# Mutating an antibody Fv against 7,8-dihydroneopterin aldolase

The target, 7,8-dihydroneopterin aldolase: MDRITLTGVTAVGHHGVFDFERREGQPFVVDAVLYLDFAKAAESDDVRDTAHYGEVAQRITEWISGEPLNLIEALAVRIADSLLSEFRLEAVDVTVHKPQAPIEVPFGDVAVSVHRTRSDRRRDNADRDSSDRDNGERPAQGEAA

The starting Fv, with its heavy chain (HC) and light chain (LC) each numbered sequentially: VH: QVQLQESGPGLVKPSETLSLTCTVSGFSISDYEWHWVRQAPGKGLEWLGVIGPLGYTKYNTPFTSRLTISVDTSKNQFSLKLSSVTAADTAVYYCARSSLDGFDHWGQGTLVTVSS VL: EIVLTQSPDFQSVTPKEKVTITCRASQSVKNYLHWYQQKPDQSPKLLIKHASTLESGIPSRFSGSGSGTDFTLTINSLEAEDAATYYCQQDLSLPFTFGQGTKLEIK

This is the structural model for those sequences.
């Protein structure tokens, strides 16, 4: 499948569980691979027929510098789902790097990668509907029966 | 249960601004995409626009100069403003939720009449 | 913009009959095609999502099929409560669009 690759989108974010991370921030680096069919855009030579990678980069930056999260896994999933939704992608790969993570041993980098599809969004909705149904059907024996 | 409820004036004068609010209960408004759809009397459904989790918006082409969709996360609400209205904007207005899988929740709809 | 054309515009049907409604897209929408039911003075209700997946709580007499440009909504044994207008809708690309609707009435 055709794809657009963005590498090294960098901004200061405040994600993490420690007070100093929340207060001071640190650089996060995001790579993204956008899966879409851009055959029409290749023929039309019109940016309106593809995912505008400048806008994509801007949205990634907004997620990095936005409301703090505890885990980069959560950030990666939120970026991925946001890109899928806004840019109508078939799939997206997102990697979030946290090179200054507060790890007490020597290391080079830590990163989390996710692959999200429109099918994953359908399954997430189905799981949520099942959870709601299960909660509403719990036994009268007070969660016990 | 997720519930959506439209509110706002049912009568708006020509050239003025139509303003509606959708109140969401049962889920956080930050978790989904939220849409406005309208239906002129006796006509089909027309998609107006969307607001997403970070406040990004996309509007249907005929409305890009007149339509503003906004969100107030503290009240769990999103809103529509349509400026410079005419009789052609008379319709039932619906708010709706989407998570890439169609519009699975709709408000009751509210009729807005544009008339002197 | 992707135009969705439904057929027929109107159909008068007898209870317990099989009803077929079609939706044709002006270009491929893959499987990003959804079906709604709208009864008079009510909001639309999602029936079928992603071409063929039945929404939770919808009776099994409803089914959807198709992909690409040609889609079908089927009601296998019509009930009186199914008298309504039915819409297809695509969300592959912006702007999102609806078909013009198919009105079913009971004979």
């Amino acid at each position: 499948m055709d794809r657009i690759t963005l590498t090294g989108v960098t901004a200061v974010g405040h994600h993490g569980v420690f007070d100093f991370e929340r207060r001071e921030g640190q650089p996060f680096v995001v790579d993204a691979v956008l899966y879409l069919d851009f055959a029409k855009a290749a023929e039309s030579d019109d940016v309106r027929d593809t995912a505008h990678y400048g806008e994509v980069a801007q949205r990634i930056t907004e997620w990095i510098s936005g409301e703090p999260l505890n885990l980069i896994e959560a950030l990666a999933v939120r970026i991925a789902d946001s890109l899928l939704s806004e840019f109508r992608l078939e799939a997206v790969d997102v990697t979030v790097h946290k090179p200054q993570a507060p790890i007490e041993v020597p290391f080079g980098d830590v990163a989390v990668s996710v692959h999200r599809t429109r099918s994953d969004r359908r399954r997430d909705n189905a799981d949520r509907d099942s959870s709601d149904r299960d909660n509403g059907e719990r036994p009268a024996q007070g969660e016990a029966a | 249960q997720v519930q959506l409820q439209e509110s706002g004036p049912g009568l708006v004068k020509p050239s003025e601004t139509l303003s509606l609010t959708c109140t969401v209960s049962g889920f956080s408004i930050s978790d989904y995409e939220w849409h406005w759809v309208r239906q002129a009397p006796g006509k089909g459904l027309e998609w107006l626009g969307v607001i997403g989790p970070l406040g990004y918006t996309k509007y249907n082409t005929p409305f890009t100069s007149r339509l503003t969709i906004s969100v107030d996360t503290s009240k769990n609400q999103f809103s529509l403003k349509l400026s410079s209205v005419t009789a052609a904007d008379t319709a039932v207005y619906y708010c709706a939720r989407s998570s890439l899988d169609g519009f699975d929740h709709w408000g009751q709809g509210t009729l807005v009449t544009v008339s002197s | 913009e992707i135009v969705l054309t439904q057929s027929p515009d109107f159909q008068s049907v007898t209870p317990k009959e099989k009803v077929t409604i079609t939706c044709r897209a002006s270009q491929s929408v893959k499987n990003y095609l959804h079906w709604y039911q709208q009864k008079p003075d009510q909001s639309p209700k999602l029936l079928i999502k992603h071409a063929s997946t039945l929404e939770s709580g919808i009776p099994s007499r409803f089914s959807g099929s198709g992909s690409g440009t040609d889609f079908t909504l089927t009601i296998n044994s019509l009930e009186a409560e199914d008298a309504a207008t039915y819409y297809c809708q695509q969300d592959l690309s912006l702007p999102f669009t609806f078909g013009q609707g198919t009105k079913l009435e009971i004979k």

Every structure here was predicted, and every binding outcome was inferred from those structures rather than measured.

## HC Y32E

The mutation HC Y32E, in CDR-H1, raised predicted affinity. The tyrosine had rested against target R128 and hydrogen-bonded to it, whereas glutamate formed salt bridges with target R121 and R128. Next door, HC D31 gained a salt bridge to target R78. A negative charge probably suited these helical arginines, and the candidate became the running best.

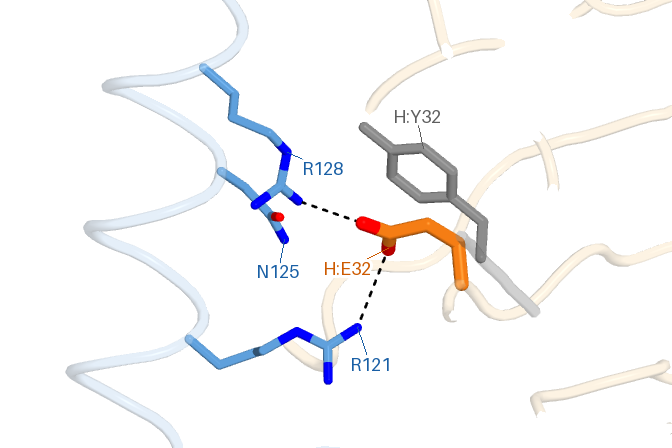
HC Y32E beside target R121, N125 and R128, with the old side chain gray, the new one orange and target residues blue. Dashes in these pictures mark polar contacts in a single prediction; the description keeps to bonds found in a majority of the models.

## HC L100Q

With HC L100Q in CDR-H3, predicted affinity fell. Leucine had nestled among target L84, S85, R118 and R121, with a backbone hydrogen bond to R118. Glutamine hydrogen-bonded to target S85 and lay against R121 and R122, but lost L84 and R118. The polar contact apparently could not replace leucine's nonpolar packing.

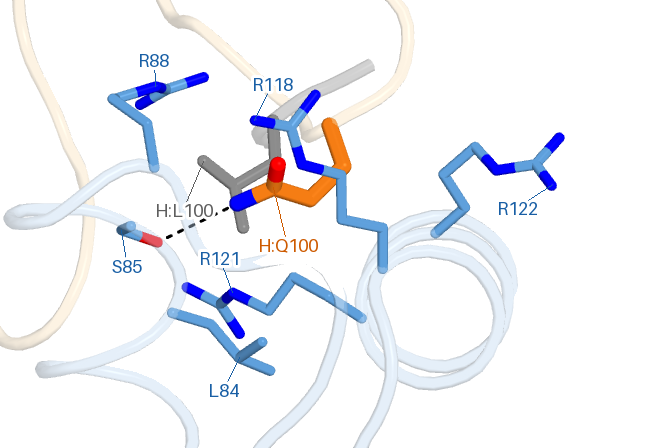
HC L100Q among target L84, S85, R118, R121 and R122.

## HC R97W and HC D101Y

The candidate combining HC R97W and HC D101Y was expected to be a far weaker binder. In the running best, these CDR-H3 residues formed salt bridges with target D129 and R122, respectively. Trading both charges for bulky rings may have been costly, but the candidate could not be placed reliably on the target, leaving its contacts unknown.

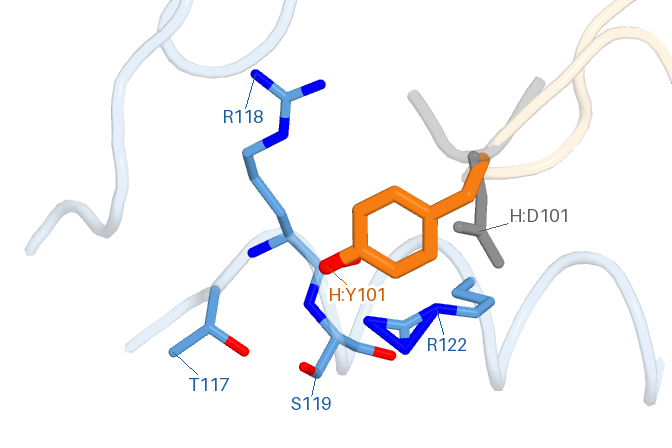
HC D101Y laid onto the earlier design's pose, near target R118, S119 and R122.

## HC L100E

Predicted affinity fell steeply with HC L100E. No dependable pose emerged, so contacts could not explain the result. Although leucine had touched target R118 and R121, arginine also has a hydrocarbon stem, and this spot may have needed nonpolar packing more than an opposite charge.

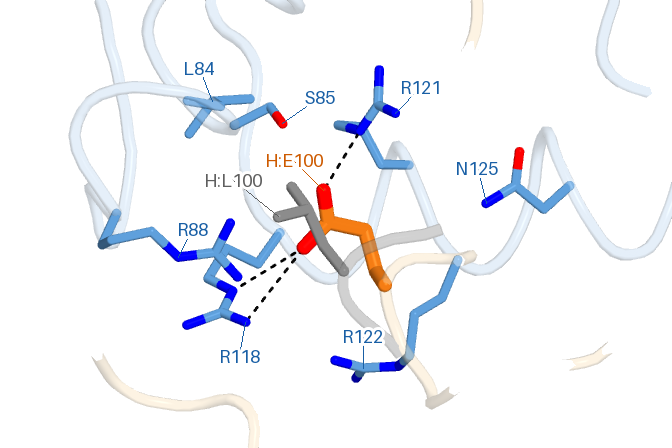
HC L100E with target L84, S85, R118 and R121.

## HC L54G

HC L54G, in CDR-H2, was expected to make a stronger binder. Leucine had leaned on target R59, E62 and W63, while glycine only grazed W63. Target S85 gained contacts with HC E33, HC P53 and HC Y56, although hydrogen bonds to target N125 and R122 were lost elsewhere. Removing the side chain may have let the loop settle against the target helix. This became the running best.

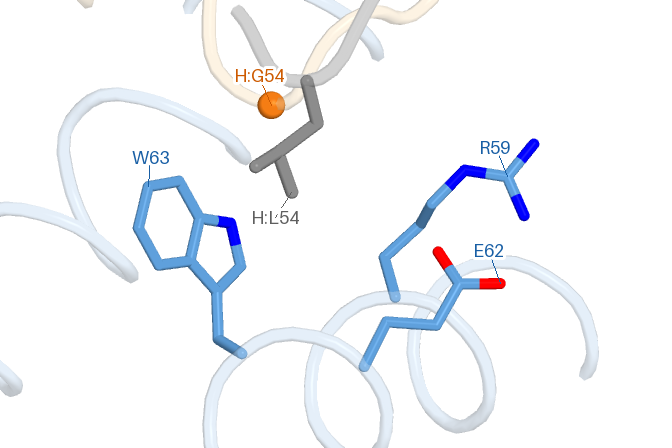
HC L54G near target R59, E62 and W63.

## HC D101E and LC L92Y

Together, HC D101E and LC L92Y lifted predicted affinity. Glutamate, one carbon longer than aspartate, kept the packing and salt bridge with target R122 and added a hydrogen bond to target S119. In CDR-L3, tyrosine brushed target R88 and R118 much as leucine had, and also skimmed D37. LC K30 gained packing against target E90, and LC D91 a backbone hydrogen bond to target R88. Neither mutation could be credited alone, and both entered the running best.

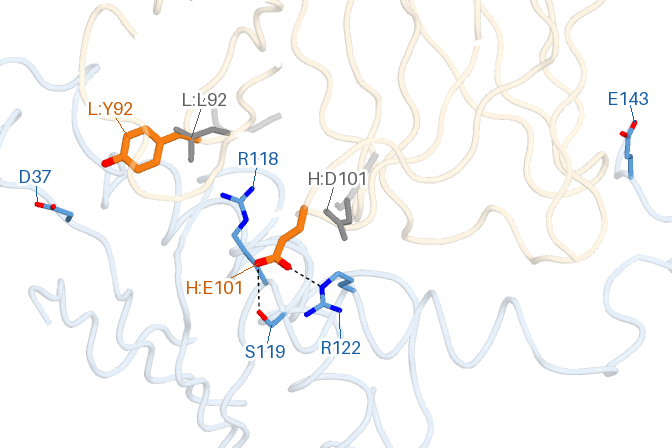
HC D101E and LC L92Y with target D37, R118, S119 and R122.

## HC E32Y and HC E101D

Restoring two starting residues through HC E32Y and HC E101D sharply lowered predicted affinity. Tyrosine lay against target N125 and R128 without glutamate's salt bridges, while aspartate held target R122 but lost S119. The pose also moved. The result suggested that one or both glutamates mattered, and both stayed.

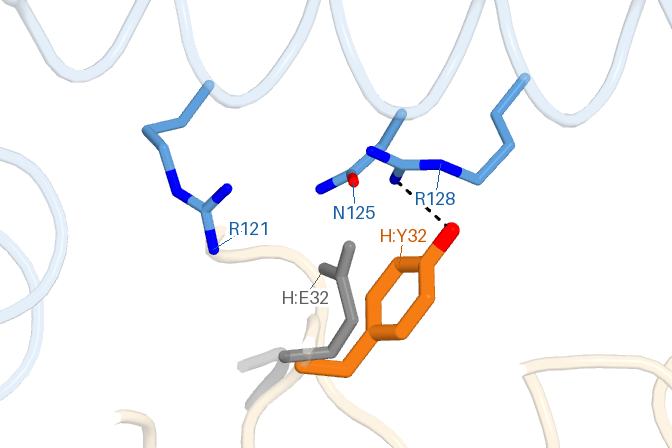
HC E32Y beside target R121, N125 and R128.

## HC D31E and HC S99E

A weaker binder was predicted for HC D31E with HC S99E. The longer acid at HC 31 lost the salt bridge to target R78 and the backbone hydrogen bond to target R121. At HC 99, serine had touched target R122, whereas glutamate hydrogen-bonded to target N125 but sat near the negatively charged D129. Either the lost bonds or the repulsion could have been responsible.

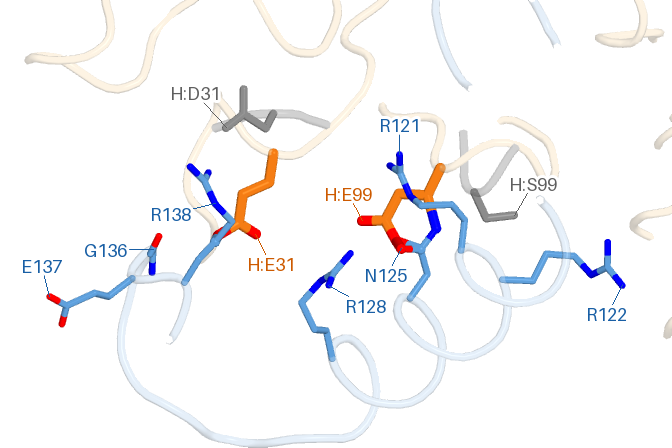
HC D31E and HC S99E with target R121, R122, N125 and R128.

## HC P53N

HC P53N brought a large drop in predicted affinity. Proline had sat against target S82 and S85, while asparagine contacted target W63 and S82. The Fv shifted, and HC Y56 lost a hydrogen bond to target S85. Proline's rigid ring may have held CDR-H2 in a shape that fitted the helix.

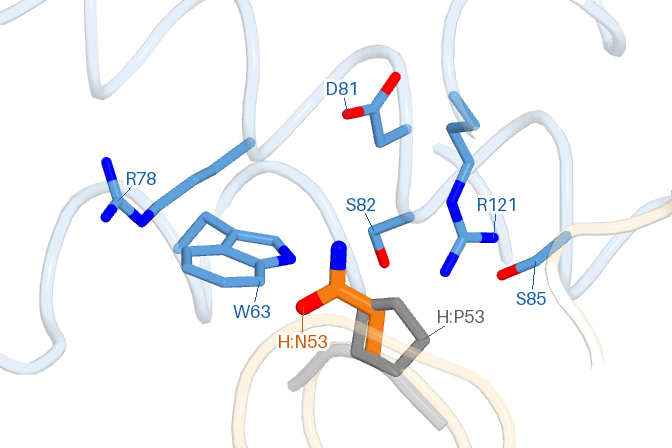
HC P53N near target W63, S82 and S85.

## LC D91E and LC Y92F

The CDR-L3 pair LC D91E and LC Y92F was expected to bind much more weakly. Lengthening the acid moved its salt bridge from target R118 to R88, while phenylalanine, like tyrosine, made only glancing contact. The pose changed, and HC L100 lost its packing against target S85 and its backbone hydrogen bond to target R118. The switched salt bridge was a plausible cause, though neither mutation was tested alone.

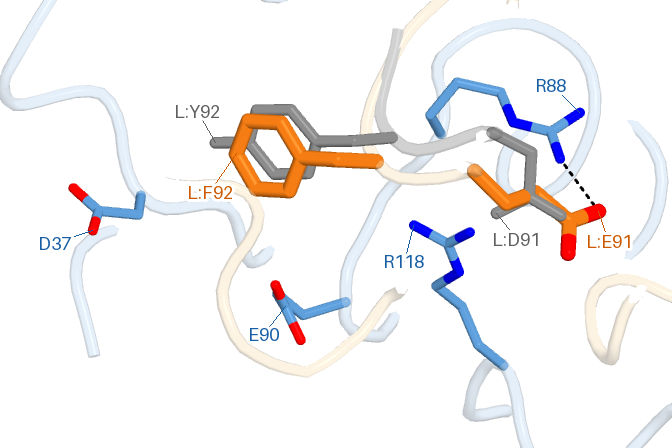
LC D91E and LC Y92F with target D37, R88, E90 and R118.

## HC E32K

Reversing a charge with HC E32K sent predicted affinity far down. Lysine hydrogen-bonded to target N125, but put a positive charge beside target R121 and R128, glutamate's former partners. The Fv moved, and HC D31 paired with those arginines while light-chain contacts with target D37, K40 and E90 were lost. Charge complementarity would explain why glutamate outdid both tyrosine and lysine here.

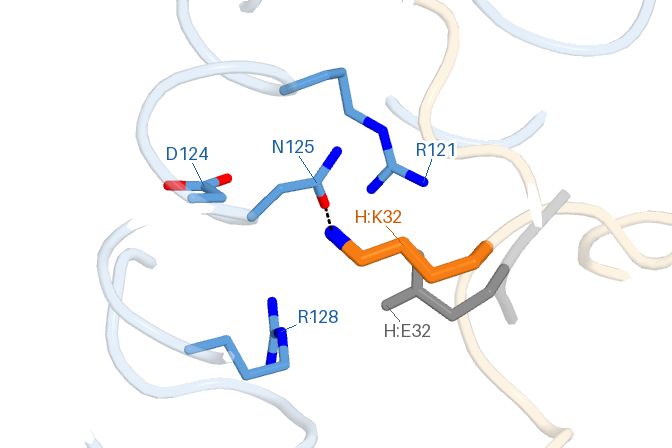
HC E32K beside target R121, N125 and R128.

## HC G54D

For HC G54D, the prediction was a far weaker binder. Glycine had scarcely reached target W63, and aspartate gave no trustworthy pose from which to read contacts. Since leucine also trailed glycine, this position may have needed minimal bulk or glycine's backbone freedom.

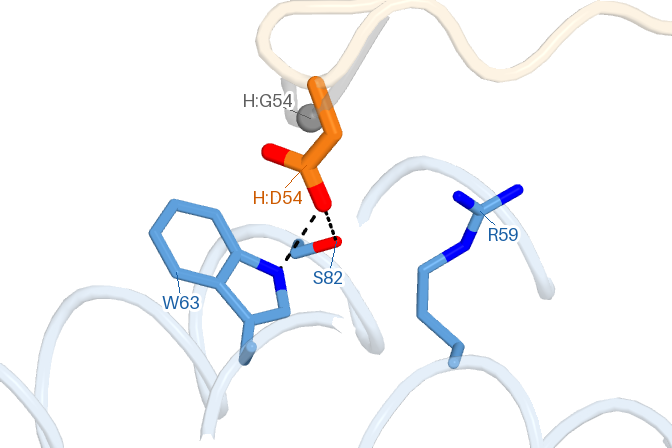
HC G54D near target R59, W63 and S82.

## HC Y56F and HC S99G

Predicted affinity declined when HC Y56F was paired with HC S99G. Phenylalanine still rested on target S85 and E86 but, lacking the hydroxyl, made no hydrogen bonds to S85. Glycine replaced serine's packing against target R122 with faint contacts, and the pose shifted. Either loss could have contributed.

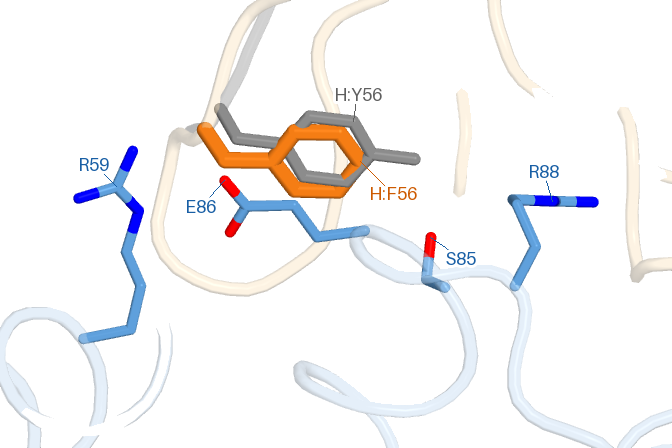
HC Y56F beside target S85, E86 and R88.

## HC R97Y

HC R97Y left predicted affinity about unchanged. Arginine had touched target N125 and formed a salt bridge with target D129, whereas tyrosine hydrogen-bonded to N125. New contacts from HC S99 and HC D104 to target R122 may have offset the missing bridge. The running best kept its arginine.

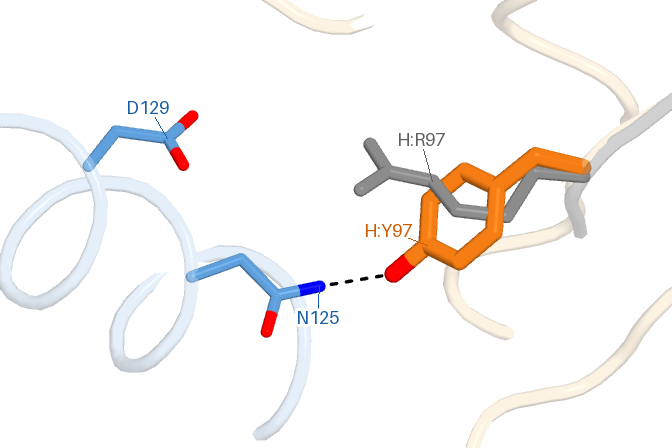
HC R97Y with target N125 and D129.

## HC E101D and LC Y32D

Combining HC E101D with LC Y32D cut predicted affinity severely. The shorter acid at HC 101 again lost target S119. In CDR-L1, aspartate exchanged tyrosine's packing against target E90 and R118 for salt bridges to target R118 and R122. The Fv shifted, HC E32 lost its bridge to target R121, and HC L100 lost contacts too. The new charge pairs apparently did not cover those losses.

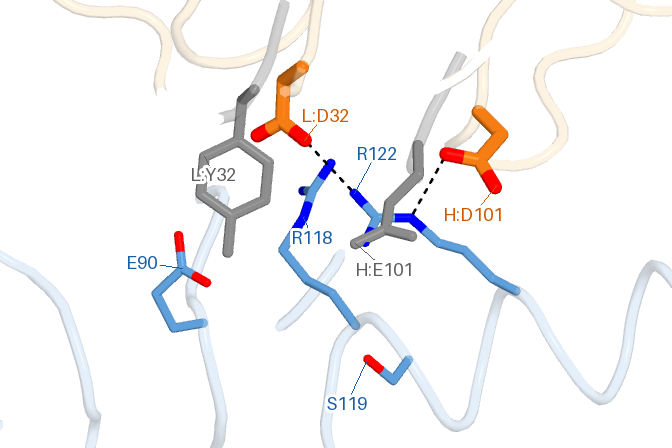
HC E101D and LC Y32D with target E90, R118, S119 and R122.

## LC F96E

With LC F96E in CDR-L3, predicted affinity held roughly steady. Phenylalanine had lain against target R88, and glutamate formed a salt bridge with it instead. Backbone hydrogen bonds from HC L100 to target R118 and from LC D91 to target R88 disappeared, perhaps cancelling any gain. The mutation was not carried forward.

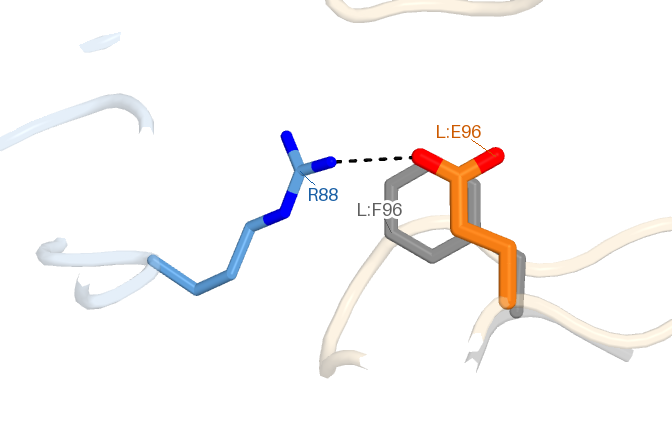
LC F96E beside target R88.

## HC L100I

The HC L100I candidate was expected to be a weaker binder. Isoleucine stayed against target R118 and R121 but lost leucine's contacts with target L84 and S85, and HC E32 lost its salt bridge to target R121. Isoleucine is similarly nonpolar but branches closer to the backbone, so shape seemed to matter along with polarity.

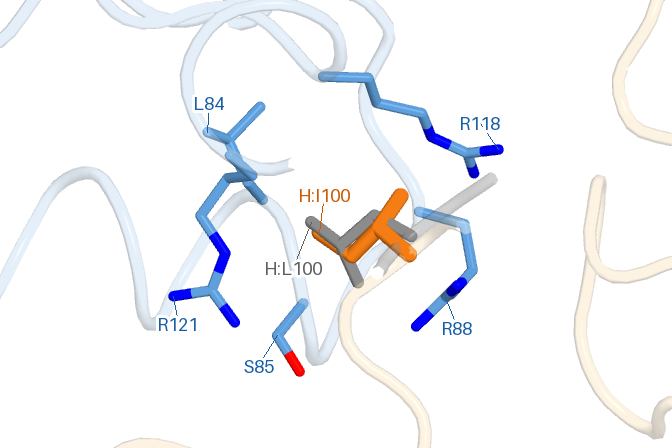
HC L100I among target L84, S85, R118 and R121.

## The final design and what the predictions favored

The overall best carried HC Y32E, HC L54G, HC D101E and LC L92Y. Its interface was modelled with confidence, and it was expected to be a far stronger binder than the starting Fv.

Its sequence: VH: QVQLQESGPGLVKPSETLSLTCTVSGFSISDEEWHWVRQAPGKGLEWLGVIGPGGYTKYNTPFTSRLTISVDTSKNQFSLKLSSVTAADTAVYYCARSSLEGFDHWGQGTLVTVSS VL: EIVLTQSPDFQSVTPKEKVTITCRASQSVKNYLHWYQQKPDQSPKLLIKHASTLESGIPSRFSGSGSGTDFTLTINSLEAEDAATYYCQQDYSLPFTFGQGTKLEIK

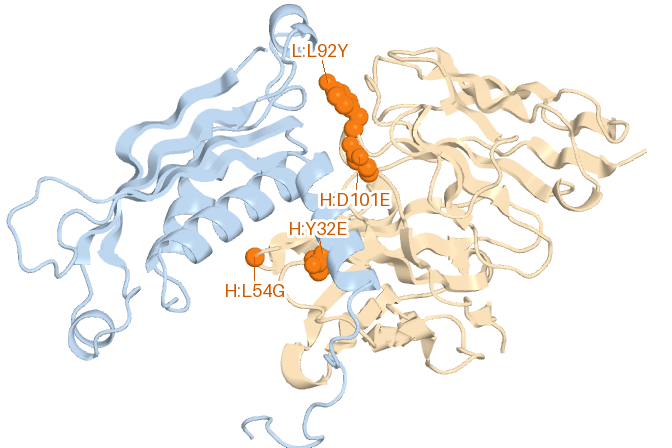
The final complex, with the target pale blue, the binder pale orange and side chains that differ from the start as orange spheres.

The predictions favored well-placed acids facing the target's arginines: glutamate at HC 32 for target R121 and R128, and glutamate at HC 101 for target R122 and S119. Aspartate seemed to suit HC 31, facing target R78, and LC 91, facing target R118, although all the evidence on acid length came from paired mutations.

Around target S85, they favored shape: leucine at HC 100, proline at HC 53, glycine at HC 54 and probably a hydrogen-bonding tyrosine at HC 56. Tyrosine also appeared worth keeping at LC 32, while HC 97 tolerated tyrosine and LC 96 tolerated glutamate.

The changes to avoid were a positive charge at HC 32, a polar or differently branched residue at HC 100, and a side chain at HC 54. Even on this arginine-rich surface, the predictions disfavored acids where a close fit seemed to matter more than charge.